The target was an archaeal protein of the PaREP1/PaREP8 family, or possibly one domain of it. Its binding site was a mostly helical surface, with leucines and small residues bordered by charged side chains and loops.

Target sequence: MEPADVNDALGRVREALARVLDLYAKGAISIRDGSMERALLELARSLRPMEALVGPQEVVRRPYVGLSTEVELLSGLATALRLRMIQVGKVNVSGVEDFFKRLRDVVERLNSALSGGP

The starting point was a three-helix minibinder of 72 residues: MLRIFNELLEKKSKKIDEAEKNGELTSEIIEEVFKELREMVEELLEKTDDPEEKKYLQFFKDRLEEIWEEGS

Predicted structure:
């Protein structure tokens, strides 16, 4: 991946992360209305090019390895939570709390990677 | 594998949005989507050789079951 391609990839990651952070502040509403699952899918897609870096760019890649998979699985959990909330008609409190604990961990690691790189 | 999984999740999300918009989101549809997610994760667990991916997929499978059980 060329250096200009890395900058474009980082830009897309930052944009997708910003949307996730806006939705993070909205809590369970963002799960119920489907916006969190869509934002997480876009974040996962934006992370793939960073994970594919090789050679001299591997140092840039290393903090991102595995994050795309975690984000994608979190999107799937958001889908499951949304559907169960709709079906039962109430908030799945323990599931939502566990989801946001895990999301916070991923966001913190991603922010660290974006701020200084390794 | 991740590309395929991502595409399937997006397709399911659109199906849900359309059904909800049309007033057609039934318990049967929701149960079908849960079954599909469960089957997809099980298939990926069988196919992946990466221990880290297995951990994440197993975590997802366990959480999916807990989410289902809590509302039952």
């Amino acid at each position: 991946m060329e250096p200009a391609d890395v900058n474009d990839a980082l830009g897309r990651v930052r944009e997708a992360l910003a949307r996730v952070l806006d939705l993070y502040a909205k809590g369970a509403i963002s799960i119920r209305d489907g916006s969190m699952e869509r934002a997480l899918l876009e974040l996962a897609r934006s992370l793939r090019p960073m994970e594919a870096l090789v050679g001299p760019q591997e140092v840039v890649r290393r903090p991102y390895v595995g994050l795309s998979t975690e984000v994608e699985l979190l999107s799937g959990l958001a889908t499951a939570l949304r559907l169960r909330m709709i079906q039962v008609g109430k908030v799945n409190v323990s599931g939502v709390e566990d989801f946001f604990k895990r999301l916070r961990d991923v966001v913190e690691r991603l922010n660290s990677a974006l701020s200084g790189g390794p | 594998m991740l590309r395929i999984f991502n595409e399937l999740l997006e397709k399911k999300s659109k199906k849900i949005d359309e059904a909800e918009k049309n007033g057609e989101l039934t318990s049967e549809i929701i149960e079908e989507v849960f079954k599909e997610l469960r089957e997809m994760v099980e298939e990926l667990l069988e196919k992946t050789d990466d221990p880290e991916e297995k951990k994440y997929l197993q975590f997802f499978k366990d959480r999916l079951e807990e989410i289902w059980e809590e509302g039952s």

All structures and binding outcomes here were computed, and none was measured. Each design was made by editing the best binder so far, the incumbent, and was then compared with it. Residues belong to the binder unless identified as the target's.

## Design 1: position 34

The first edit changed phenylalanine 34 to leucine in helix 2, where the ring lay against target Ala80 and Leu83. This binder was predicted to engage the target less tightly than the incumbent. No reliable binding pose emerged, though the smaller leucine may have filled the space less well.

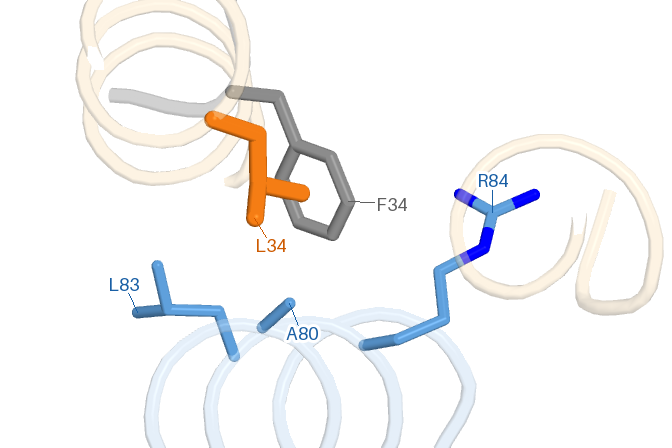
Phenylalanine 34 (gray) to leucine (orange), overlaid on the earlier pose, with target Ala80, Leu83 and Arg84 in blue. These views use one predicted model apiece and draw its polar contacts as dashes; only those that persist from model to model count as bonds in the text.

## Design 2: positions 16 and 34

Phenylalanine 34 to leucine was paired with isoleucine 16 to valine, at a helix 1 position touching target Leu83. With both installed, the design was modelled as an inferior binder. Its pose was uncertain, but trimming two side chains around one target leucine plausibly loosened the packing.

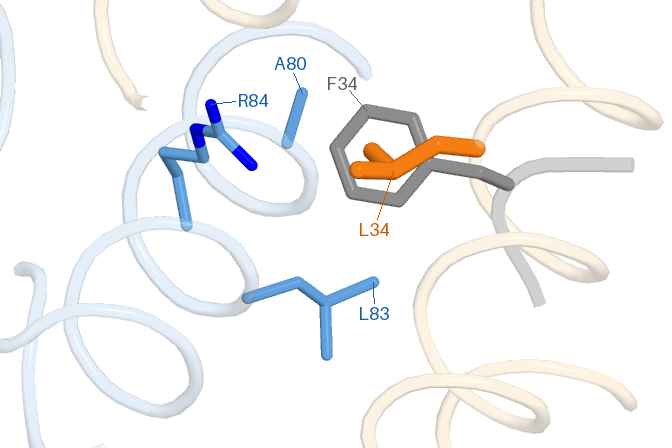
Phenylalanine 34 to leucine, beside target Ala80, Leu83 and Arg84.

## Design 3: positions 16 and 71

Isoleucine 16 to glutamine came with glycine 71 to isoleucine. Ile16 had touched target Leu83, and the Gly71 backbone, ending helix 3, had hydrogen-bonded to target Arg84. Per the model, the pair greatly lowered affinity. Without a dependable pose, lost hydrophobic contact at 16 and crowding at 71 remained guesses.

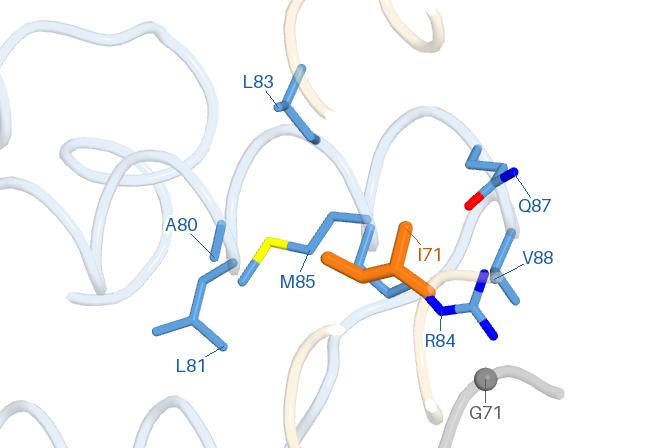
Glycine 71 to isoleucine, overlaid on the earlier pose near target Arg84, Gln87 and Val88.

## Design 4: positions 63 and 66

Helix 3 received arginine 63 to asparagine and glutamate 66 to lysine. Arg63 had rested on target Leu77, while Glu66 had no consistent partner. Predicted binding improved, and both edits were carried forward.

Asn63 kept the leucine contact, and Lys66 formed a hydrogen bond to target Ser94 and a salt bridge to target Asp98. Replacing a negative charge with a positive one near an aspartate probably helped, although this design did not separate the edits.

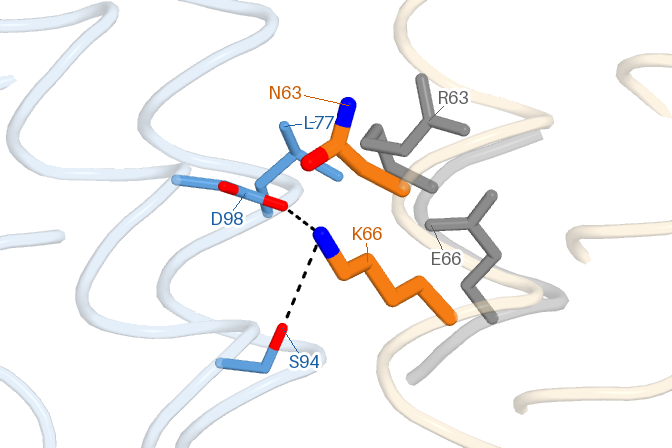
Arginine 63 to asparagine and glutamate 66 to lysine, with target Leu77, Ser94 and Asp98.

## Design 5: position 6

Asparagine 6 to leucine altered a helix 1 residue that lay against target Glu72. The swap left a far stronger predicted binder, which became the incumbent. Leu6 retained that contact and also reached target Leu73, whose hydrophobic side chain likely suited another leucine better than a polar amide.

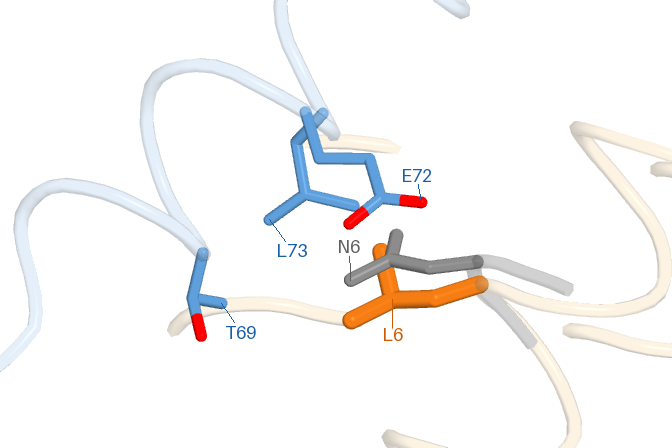
Asparagine 6 to leucine, with target Thr69, Glu72 and Leu73.

## Design 6: position 9

Leucine 9 to aspartate replaced the helix 1 side chain covering target Gly76. The resulting binder was predicted to engage far less tightly. The pose shifted, with Asp9 only grazing target Leu41 and Leu6 leaving target Leu73. Glycine offers no side chain to pair with a charge, so burying aspartate there was probably costly.

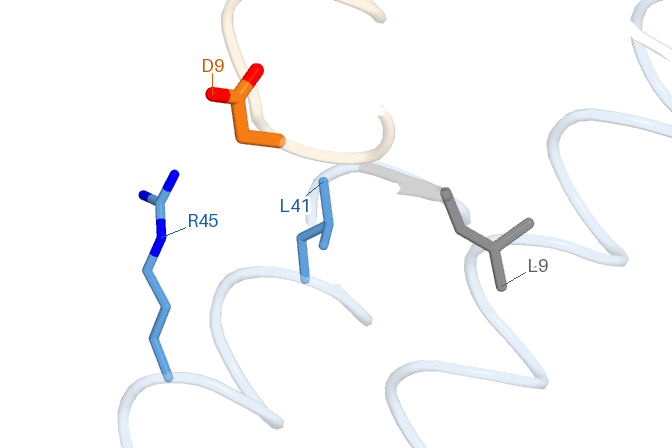
Leucine 9 to aspartate near target Leu41 and Arg45, with the old binder overlaid on the new pose.

## Design 7: position 63

Asparagine 63 to arginine restored the original residue at a position touching target Leu77. The design was computed to be a roughly equivalent binder, and Asn63 stayed.

Arg63 kept the leucine contact and formed a salt bridge to target Asp98, but Lys66 lost its own, and the arginine sat near the like charge of target Arg102. These effects may have cancelled. The tie also suggested that Lys66 had mattered more than Asn63 in design 4.

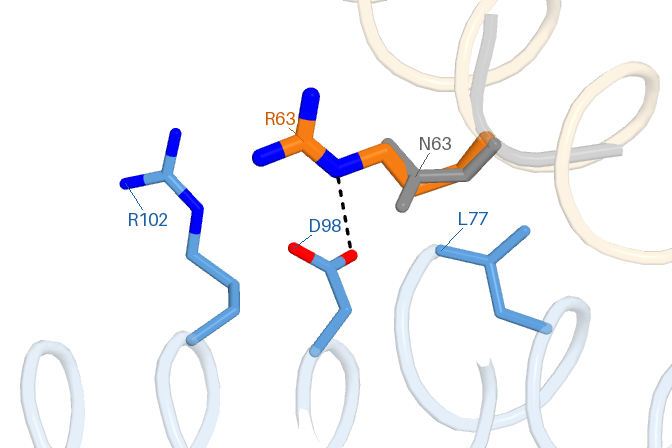
Asparagine 63 to arginine, with target Leu77, Asp98 and Arg102.

## Design 8: positions 25 and 56

Leucine 25 to isoleucine accompanied tyrosine 56 to lysine. Leu25, in a loop, had touched target Leu83, and Tyr56, in helix 3, had lain across target Thr69, Glu70 and Leu73. Per the model, the pair boosted affinity, and both edits entered the incumbent.

Ile25 met target Ile86. Lys56 still lay against target Glu70 and Leu73 and hydrogen-bonded to target Thr69 and the backbone of target Gly66. Nearby, Leu2 gained target Leu73 and Leu6 gained target Thr69. Lysine's hydrocarbon stem and charged tip may have suited this mixed surface, but either edit could have supplied the gain.

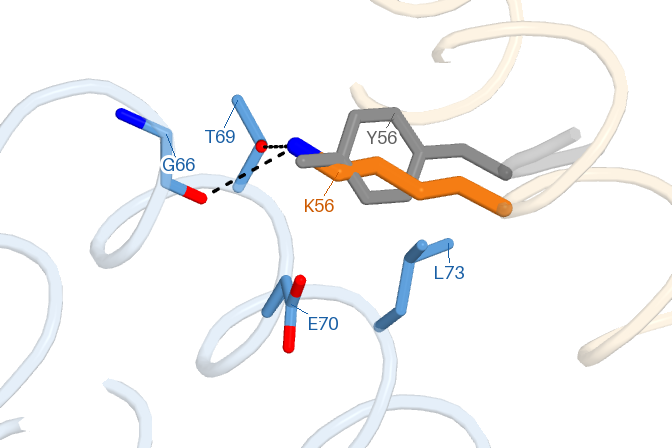
Tyrosine 56 to lysine, with target Gly66, Thr69, Glu70 and Leu73.

## Design 9: position 2

Leucine 2 to tyrosine changed the start of helix 1, which rested on target Thr69 and Leu73. Predicted binding suffered badly. Tyr2 met target Arg48 in a shifted pose, while Leu6 lost target Thr69 and Leu73, and Leu9 lost target Gly76. The larger ring apparently did not fit the leucine's place and displaced the helix.

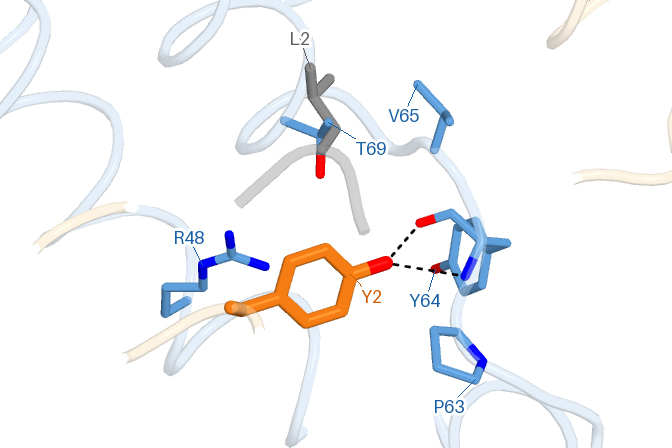
Leucine 2 to tyrosine near target Arg48 and Thr69, with the old binder overlaid on the new pose.

## Design 10: positions 2 and 3

Leucine 2 to tyrosine returned with arginine 3 to glutamate, at a neighbouring position lacking any lasting target contact. The swaps left a far weaker predicted binder. Tyr2 touched target Thr69 and made a backbone hydrogen bond to target Arg48, which Glu3 merely brushed. The pose moved again, with the same losses at Leu6 and Leu9, suggesting that glutamate could not offset the tyrosine.

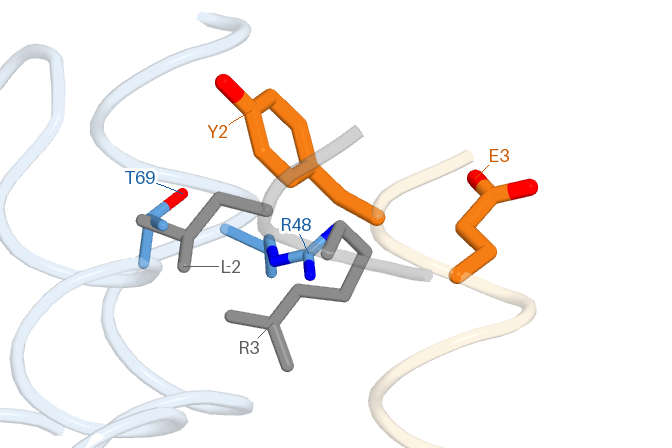
Leucine 2 to tyrosine and arginine 3 to glutamate, overlaid in the new pose with target Arg48 and Thr69.

## Design 11: positions 31 and 72

Glutamate 31 to isoleucine was combined with serine 72 to tyrosine. Glu31, in helix 2, had grazed target Gln87, and the terminal Ser72 had hydrogen-bonded to target Arg84. This binder was predicted to hold the target far less tightly.

Ile31 remained peripheral, while Tyr72 traded the arginine bond for contacts with target Lys90 and Asn92. That trade may have hurt, but the contacts did not explain so large a drop.

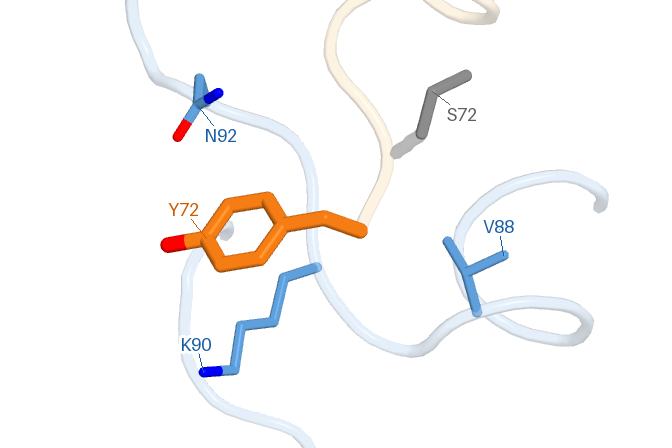
Serine 72 to tyrosine, overlaid in the new pose with target Val88, Lys90 and Asn92.

## Design 12: position 63

Asparagine 63 to methionine lengthened the side chain beside target Leu77. With it installed, the design was modelled as an inferior binder. Met63 additionally reached target Asp98 and Phe99, but Phe59 lost target Leu74. Length alone seemed an unlikely cause, since arginine had been tolerated. Methionine may instead have covered the aspartate without offering it a polar partner.

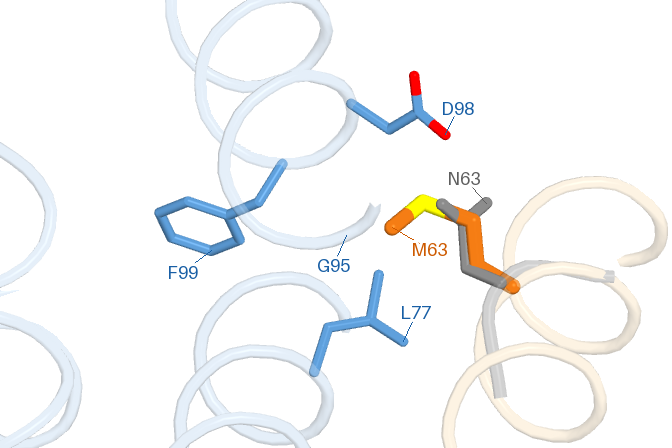
Asparagine 63 to methionine, with target Leu77, Asp98 and Phe99.

## Design 13: positions 3 and 70

Arginine 3 to lysine came with glutamate 70 to alanine. Arg3 had no regular partner, whereas Glu70, in helix 3, had hydrogen-bonded to the target backbone at Val93, Ser94 and Gly95. Per the model, the pair lowered affinity. Lys3 stayed unengaged, and Ala70 made a backbone bond to target Asn92 but lacked glutamate's hydrogen bonds. Their loss was the likelier cause.

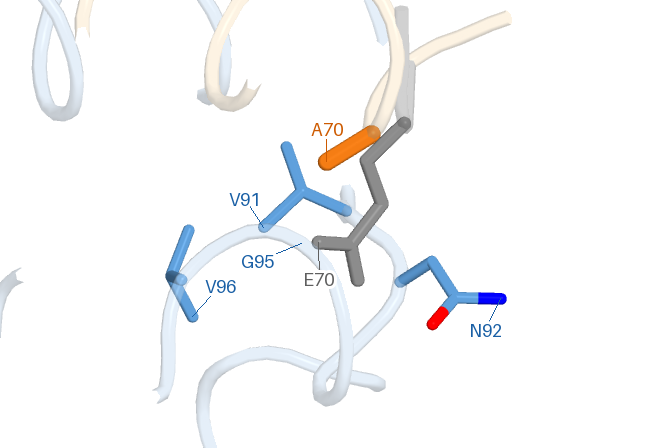
Glutamate 70 to alanine, overlaid in the new pose with target Val91, Asn92 and Gly95.

## Design 14: positions 9 and 71

Leucine 9 to tyrosine was paired with glycine 71 to alanine. Leu9 had covered target Gly76, and Gly71 had skimmed target Arg84, Val88 and Asn92. Computed binding suffered greatly.

Tyr9 hydrogen-bonded to target Thr79 and the backbone of target Ser75, and Ala71 settled against target Arg84 and Val88. However, Leu2 and Leu6 both lost target Leu73, so the new contacts may have come at the expense of more valuable packing.

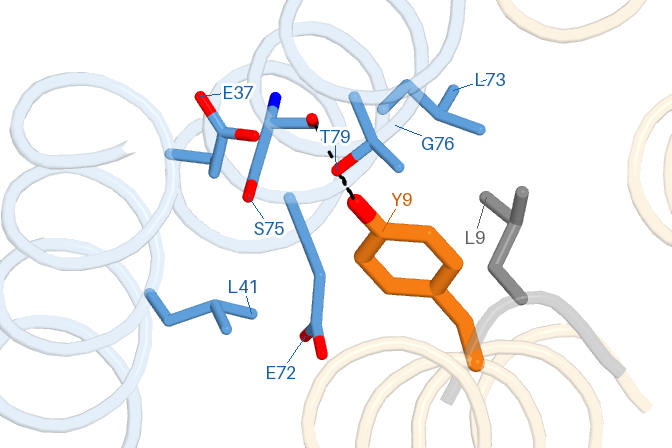
Leucine 9 to tyrosine, with target Leu41, Ser75, Gly76 and Thr79.

## Design 15: position 59

Phenylalanine 59 to tryptophan enlarged a helix 3 ring that touched target Leu74, Leu77 and Arg102. The swap left a weaker predicted binder. Trp59 kept those partners, yet Leu2 and Leu6 again parted from target Leu73. The extra bulk probably disturbed the seating of helix 1, a cost not apparent from the edited residue's own contacts.

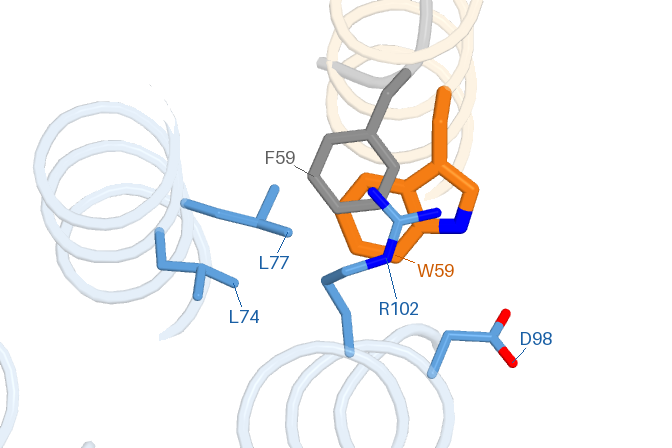
Phenylalanine 59 to tryptophan, with target Leu74, Leu77 and Arg102.

## Design 16: positions 16 and 67

Isoleucine 16 to glutamate accompanied isoleucine 67 to valine. Ile16 had touched target Leu83, and Ile67, in helix 3, had nestled among target Ala80, Leu81 and Arg84. The binder bearing both was predicted to engage far less tightly. Glu16 now held a charge against the target leucine, and the shorter Val67 no longer reached target Ala80. Either change could have weakened the hydrophobic centre.

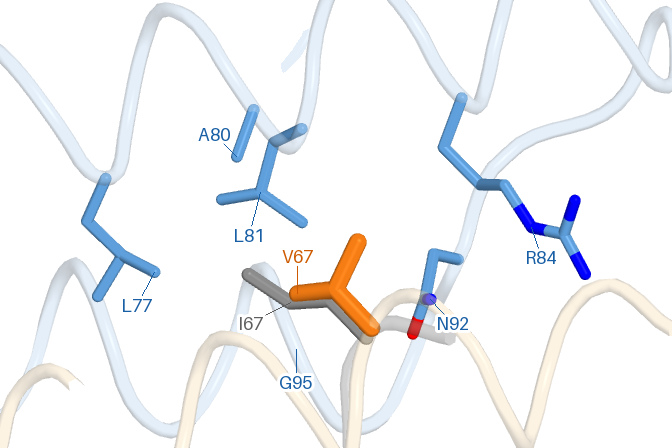
Isoleucine 67 to valine, with target Ala80, Leu81 and Arg84.

## Design 17: positions 68 and 70

Tryptophan 68 to histidine was tried with glutamate 70 to alanine. Trp68 had lain against target Arg84 and Gln87, and Glu70 had bonded to the target backbone from Val93 to Gly95. The design was computed to be an inferior binder. His68 kept only a backbone hydrogen bond to target Arg84, and Ala70 simply touched target Ser94. Lost ring packing and lost hydrogen bonds may both have contributed.

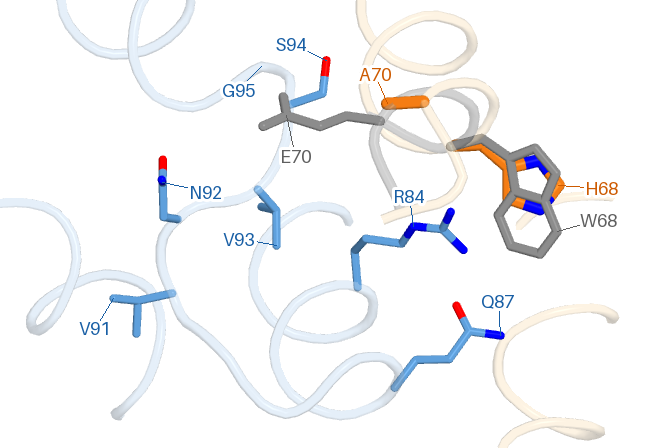
Tryptophan 68 to histidine and glutamate 70 to alanine, with target Arg84, Gln87 and Val91 through Gly95.

## Design 18: positions 6 and 72

Leucine 6 to serine came with serine 72 to glutamine. Leu6 had spanned target Thr69, Glu72 and Leu73, and Ser72 had bonded to target Arg84. Per the model, the edits reduced affinity. Ser6 retained only target Glu72, while Gln72 hydrogen-bonded to target Lys90 and Asn92. Design 5 made the missing leucine a likely cause, though Gln72 was not tested alone.

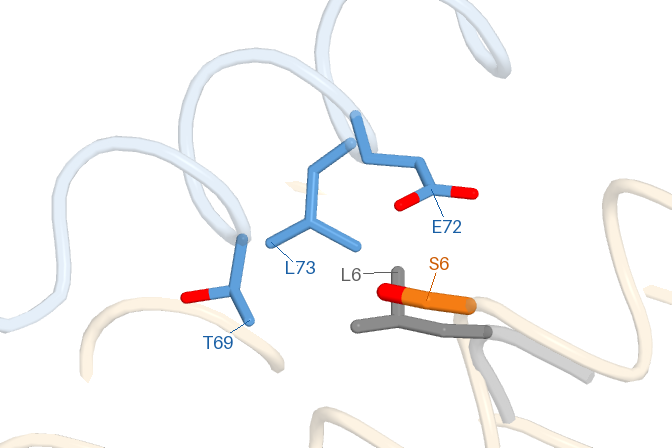
Leucine 6 to serine, with target Thr69, Glu72 and Leu73.

## Design 19: positions 2 and 60

Leucine 2 to tyrosine was combined with phenylalanine 60 to tyrosine. Leu2 had touched target Thr69 and Leu73, and Phe60, in helix 3, had covered target Leu73, Gly76 and Leu77. Predicted binding suffered.

In a shifted pose, Tyr2 had no stable partner, and Tyr60 left target Gly76 and hydrogen-bonded to target Glu70. Tyr2 alone had already moved the pose, so the effect of the added hydroxyl at 60 remained unclear.

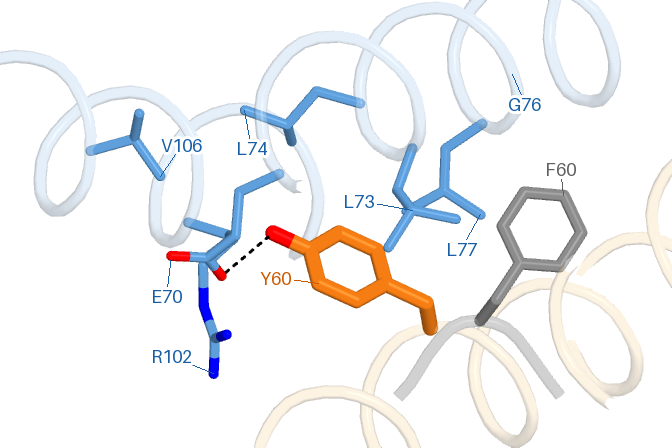
Phenylalanine 60 to tyrosine, with target Glu70, Leu73, Gly76 and Leu77.

## What the predictions favored

The best overall was design 8, predicted to bind far more strongly than the start. It carried asparagine 6 to leucine, leucine 25 to isoleucine, tyrosine 56 to lysine, arginine 63 to asparagine and glutamate 66 to lysine.

Final sequence: MLRIFLELLEKKSKKIDEAEKNGEITSEIIEEVFKELREMVEELLEKTDDPEEKKKLQFFKDNLEKIWEEGS

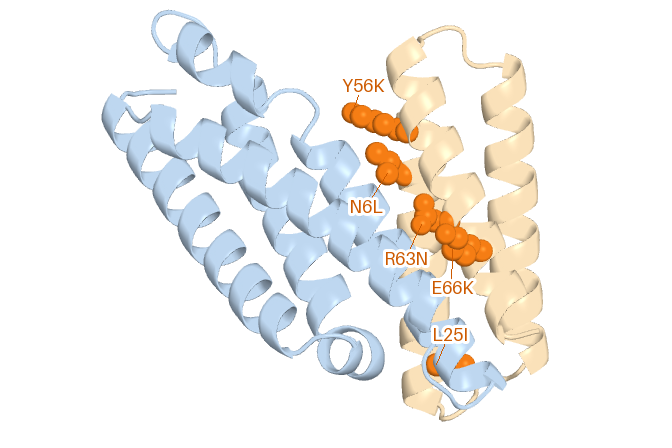
The final complex, with the target pale blue, the binder pale orange and side chains changed from the start as orange spheres.

The predictions favored closely fitted hydrophobic side chains along the target helix from Thr69 to Gln87. Binder leucines at 2, 6 and 9 and phenylalanines at 5, 59 and 60 covered the region around target Leu73, Gly76 and Leu77, with Leu6 the clearest single gain. Further along, Ile16, Ile25, Ile30, Phe34, Ile67 and Trp68 covered the stretch from target Ala80 to Gln87.

At the edges, the favored designs had polar groups with specific partners: Lys56 for target Gly66 and Thr69, a positive charge for target Asp98, Glu70 for the target backbone around Ser94, and Ser72 for target Arg84. Most of this evidence came from paired edits and was therefore less certain. Position 63 accepted asparagine or arginine better than methionine.

The predictions argued against putting charges on the hydrophobic strip, shrinking its well-fitted side chains, or introducing larger rings at 2, 9 or 59. New local contacts repeatedly failed to compensate when helix 1 lost its packing against target Leu73.